# Editing a nanobody against an Acidobacteriota aspartyl protease

The target was an aspartyl protease from an Acidobacteriota bacterium, possibly a single domain of it: MGLFKSKLAVWNPASPARVEELELLVDTGASYSWFLRQRIEALGIRPTGRMQFRTIDGRVLEREVAPVFVRSDGHVGGDTIVVAESGDAEVLGAHTVESLGLAADPVQKKLIPTVGMALTGMIKD

The starting nanobody, numbered sequentially rather than by an antibody scheme: QVQLVESGGGLVQAGGSLKVSCAASGRTVSDLVTAWFRQAPGKEREFVSGIYRVGVTVYADSVKGRFTISRDNTKNTVSLQMDSLKPEDTAVYYCAATESSYDWYQVYNDFDYWGQGTQVTVSS

Nothing was tested at the bench; all structures and binding effects are a model's predictions.

## CDR1 beside the target's Ile56

We began with Val33Ile, and predicted binding was essentially unchanged. The nanobody's valine had rested against Ile56, in a target loop, while the longer isoleucine only grazed it. Extra carbon bought no extra contact, so the starting design remained the parent, the best so far and the basis for the next edit.

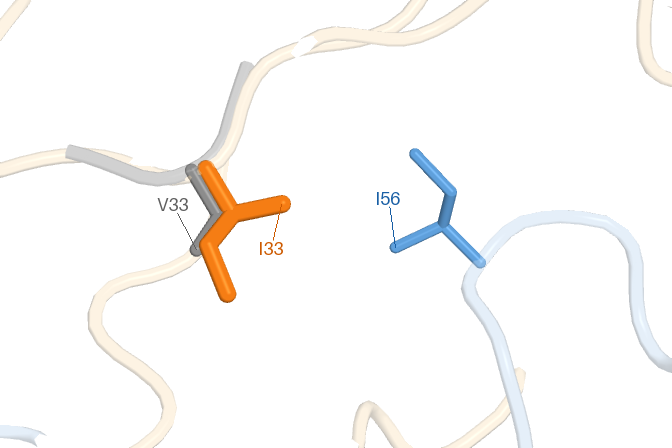
Val33Ile beside the target's Ile56, with the old side chain in gray, the new one in orange and target residues in blue. These views use one predicted model apiece and draw its polar contacts as dashes; only those that persist from model to model count as bonds in the text.

## CDR3 from Gly29 to Asp88 of the target

Tyr105Arg was predicted to boost binding greatly. The tyrosine had lain against the target's Trp34, Thr55 and Leu61 and hydrogen-bonded to Asp88. Arginine kept that packing and formed a salt bridge with Asp88. The charge pairing probably outweighed any repulsion from the target's nearby Arg63, and this variant became the parent.

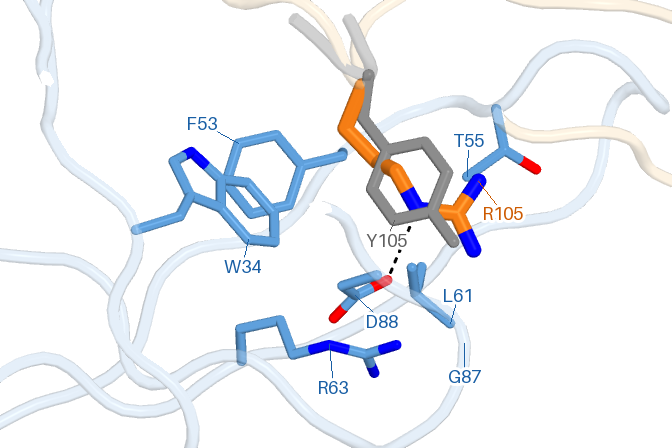
Tyr105Arg among the target's Trp34, Thr55, Leu61, Arg63 and Asp88.

With Asp103Asn, the modelled interaction got stronger again. The aspartate had hydrogen-bonded to the target's Trp34 and touched both that ring and Phe53; asparagine kept only the packing against Trp34. Elsewhere, the nanobody's Ala35 reached the target's Ile56. The local contacts did not explain the gain, though a neutral group of the same shape may cost less to bury beside aromatic rings. We carried Asn103 forward.

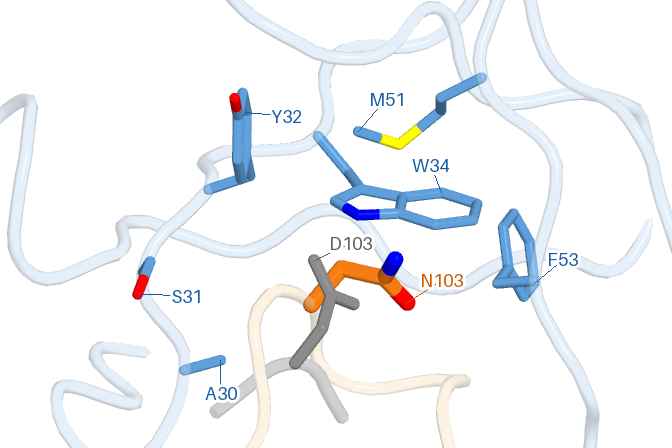
Asp103Asn near the target's Tyr32, Trp34 and Phe53.

Ser101Asn was far less likely to bind, by the model. Serine's main chain had paired with that of the target's Gly29 and Ser31. Asparagine offered a side-chain hydrogen bond to the Gly29 backbone, but the main-chain pairing disappeared. Perhaps only a small residue lets the chains approach so closely, and the parent kept its serine.

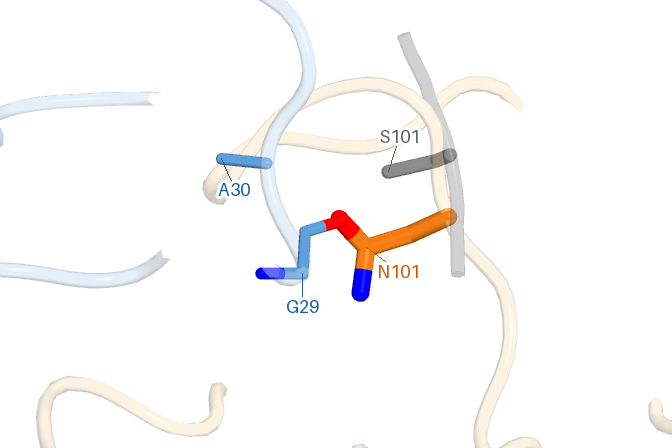
Ser101Asn beside the target's Gly29 and Ala30.

Asn103His also ranked far worse than the parent. Where asparagine had sat against the target's Trp34, histidine merely brushed Phe53. The nanobody shifted, and its Arg53 lost hold of the target's Gly29. The ring was probably a poor fit for a space that suited asparagine, and we dropped it.

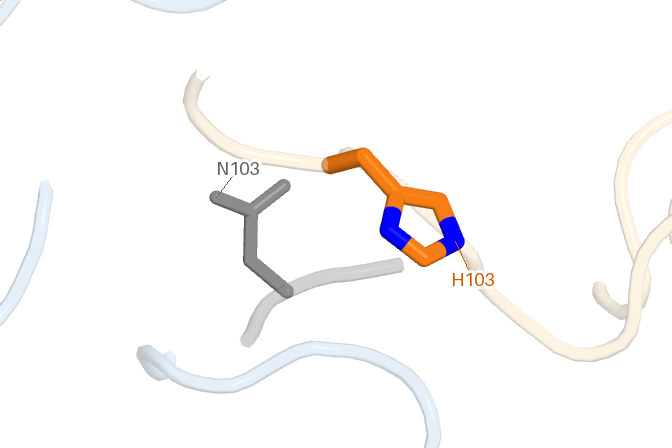
Asn103His, with the parent superimposed on the variant's pose and no target residue near enough to draw.

Tyr102Phe removed just a hydroxyl, yet predicted binding was sharply reduced. Tyrosine had made main-chain hydrogen bonds with the target's Ser31 and Tyr32 and leaned against Tyr32. Phenylalanine retained only the pairing with Ser31. The hydroxyl had no listed partner, so its role was unclear, though it may have helped seat the ring. Tyr102 stayed.

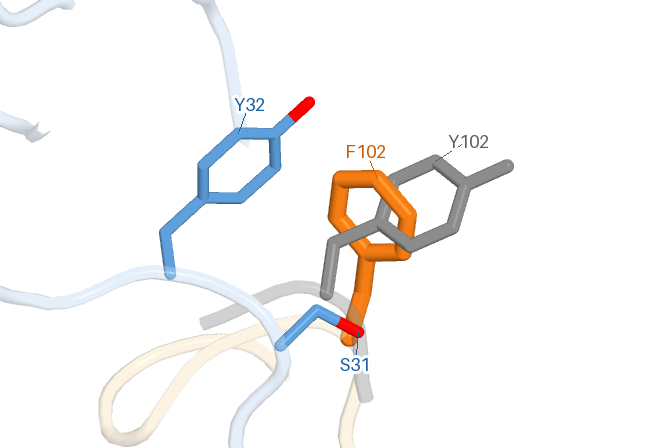
Tyr102Phe with the target's Ser31 and Tyr32.

For Arg105Ile, the modelled interaction became much weaker. Isoleucine touched the target's Trp34, Phe53 and Leu61, as the parent's arginine did, and reached Thr55 too. But it could not form the salt bridge to Asp88. Hydrophobic contact apparently could not replace that charge pair, so the edit was discarded.

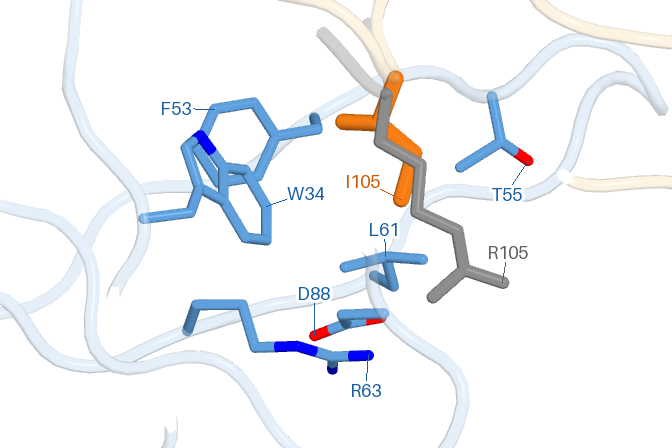
Arg105Ile among the target's Trp34, Phe53, Thr55, Leu61 and Asp88.

Tyr102Asn was predicted to diminish binding, though less severely than phenylalanine there. Asparagine stayed hydrogen-bonded to the target's Ser31 but gave up tyrosine's packing and main-chain pairing with Tyr32. Both replacements had now lost Tyr32, suggesting that this contact mattered. The parent stood.

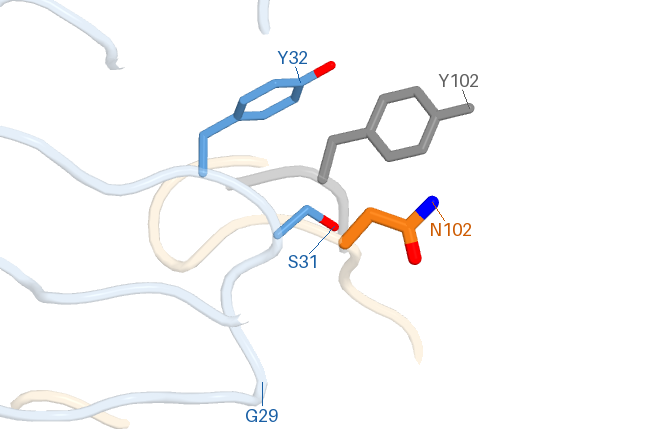
Tyr102Asn near the target's Gly29, Ser31 and Tyr32.

Arg105Lys was more likely to bind, by the model. Lysine preserved the salt bridge to the target's Asp88 and the contact with Leu61, still close to Arg63, while letting go of Trp34 and Phe53. Meanwhile, the nanobody's Asn103 gained a hydrogen bond to Trp34. The slimmer cation may have given its neighbor room while retaining the useful charge. This variant became the parent.

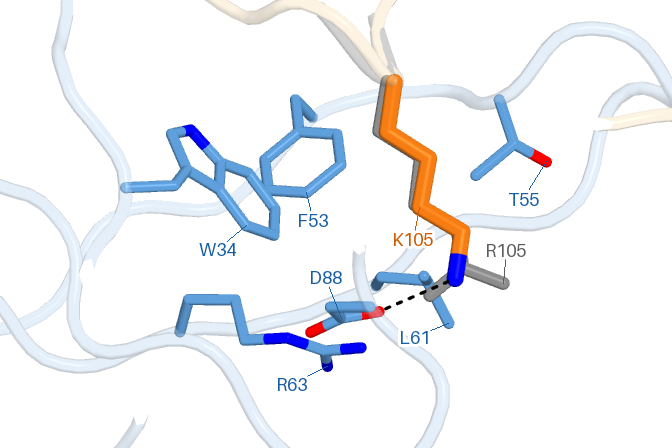
Arg105Lys among the target's Trp34, Phe53, Leu61, Arg63 and Asp88.

## CDR1 and CDR2 around the target's Ile56 and Asp27

Ile51Leu, in CDR2, left predicted binding about where it was. Both isomers only skimmed the target's Ile56. The nanobody's Phe111 picked up contact with that residue, to no evident benefit, and we kept the parent.

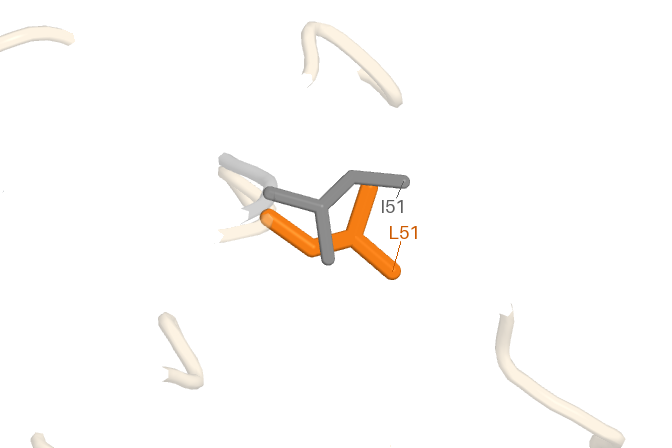
Ile51Leu, with no target residue close enough to show.

Thr34Arg, in CDR1, ranked worse. Neither side chain made more than glancing contact with the target's Ile56. Elsewhere, the nanobody's Asn109 gained a hydrogen bond to the target's Arg54, but its Ser101 lost the main-chain pairing with Gly29. The bulky arginine may have disturbed the binding loops indirectly, and it was not retained.

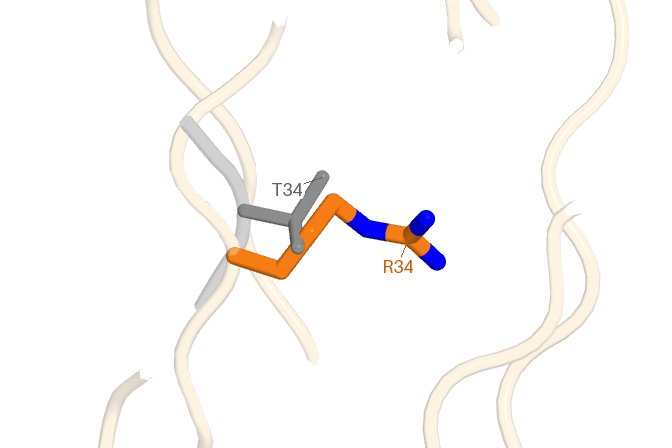
Thr34Arg, with no target residue within drawing distance.

After Arg53Gln, in CDR2, predicted binding fell steeply. The nanobody's arginine had lain against the target's Asp27 and Gly29, forming a salt bridge with the former and a hydrogen bond to the latter's backbone. The model could not place the glutamine variant reliably, so its contacts were unknown. Losing the charge was a plausible cause, and Arg53 stayed.

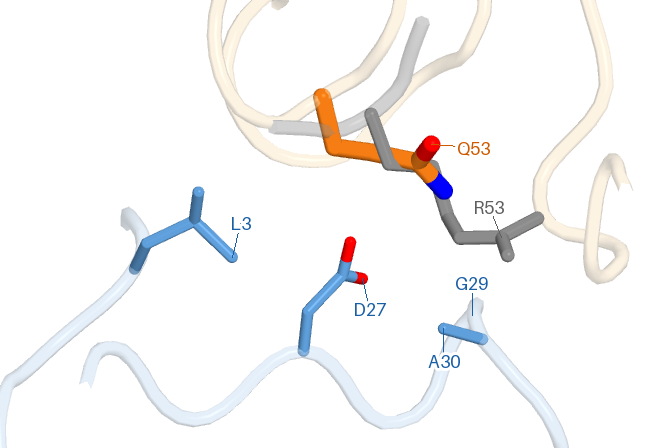
Arg53Gln with the target's Leu3, Asp27, Gly29 and Ala30.

## CDR3 against the target's Trp34

Asn103Thr made the modelled interaction far weaker. The parent's asparagine both touched and hydrogen-bonded to the target's Trp34, whereas threonine only grazed Phe53. The nanobody's Trp104 also lost its hydrogen bond to the backbone of the target's Ala89. With histidine faring similarly, the site seemed to prefer the shape shared by aspartate and asparagine. We kept Asn103.

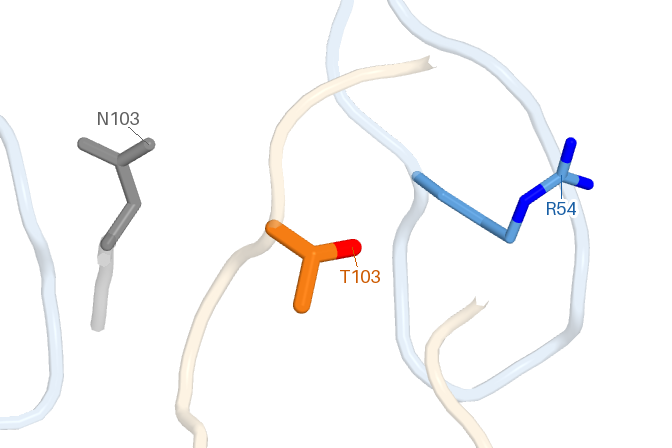
Asn103Thr near the target's Arg54, with the parent overlaid on the variant's pose.

Trp104Arg was predicted to diminish binding greatly. The indole had nestled among the target's Trp34, Asp88, Ala89 and Val91 and hydrogen-bonded to the Ala89 backbone. Arginine found no lasting partner, and the nanobody moved, losing hydrogen bonds to Gly29 and Ser31. A cation had helped one position along, but this largely nonpolar spot apparently needed the broad ring, which we retained.

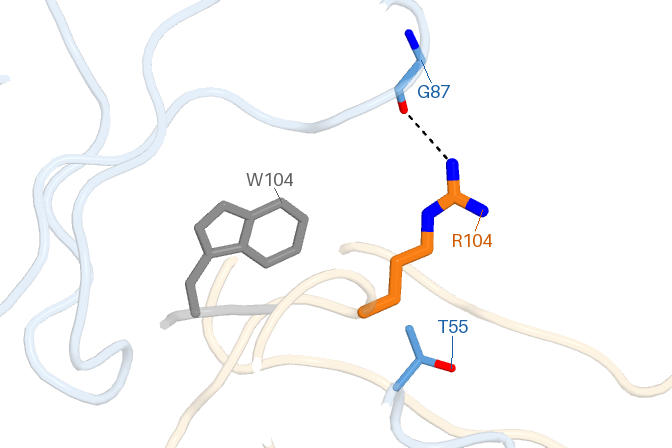
Trp104Arg near the target's Thr55 and Gly87, with the parent superimposed on the variant's pose.

## CDR1 at the target's N-terminus

Ser30Asn made no appreciable difference to predicted binding. Serine had only brushed the target's Gly2, while asparagine hydrogen-bonded to the backbone of Met1; elsewhere, the nanobody's Val54 lost contact with the target's Leu25. A bond to a chain end, which is often mobile, may be worth little. The parent stayed as it was.

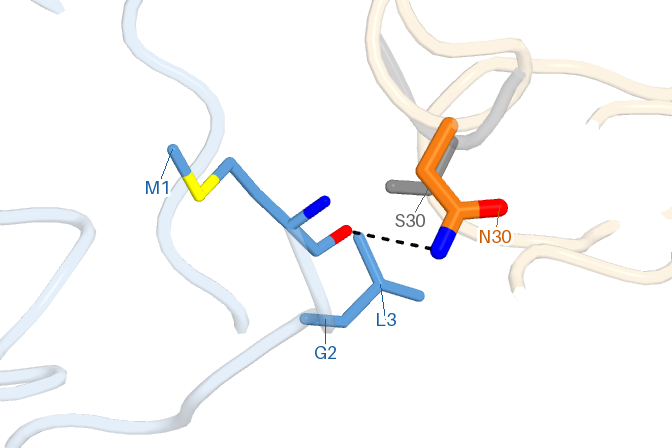
Ser30Asn beside the target's Met1, Gly2 and Leu3.

## What this target wants

The best design carried Asp103Asn/Tyr105Lys, the lysine reached by way of arginine. It ranked far better than the start and had a confidently modelled interface.

Its sequence: QVQLVESGGGLVQAGGSLKVSCAASGRTVSDLVTAWFRQAPGKEREFVSGIYRVGVTVYADSVKGRFTISRDNTKNTVSLQMDSLKPEDTAVYYCAATESSYNWKQVYNDFDYWGQGTQVTVSS

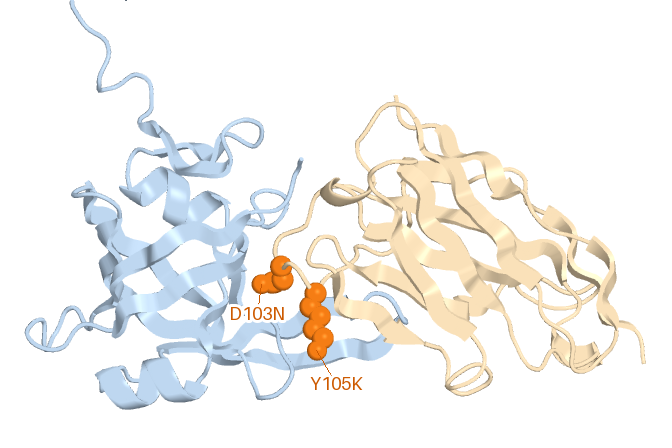
The final complex, with the target in pale blue, the nanobody in pale orange and the side chains changed from the start as orange spheres.

The predictions favored positive charges facing the target's acidic residues: arginine at nanobody position 53 for Asp27, and lysine, or next best arginine, at 105 for Asp88. In CDR3, they favored a small serine at 101 and tyrosine at 102, pairing with the backbone of the target's Gly29, Ser31 and Tyr32. Against the target's Trp34, they preferred a neutral asparagine at 103 and tryptophan at 104.

The target's Ile56 was surrounded by the nanobody's Val33, Ala35, Phe47, Tyr52, Val58 and Val107. That suggested a need for hydrophobic cover, although only Val33 among them was varied.

Conservative edits at nanobody positions 30, 33 and 51 offered no predicted gain. The model argued against removing the charge at 53 or 105, enlarging Ser101, putting histidine or threonine at 103, replacing Tyr102 or Trp104, and introducing arginine at 34.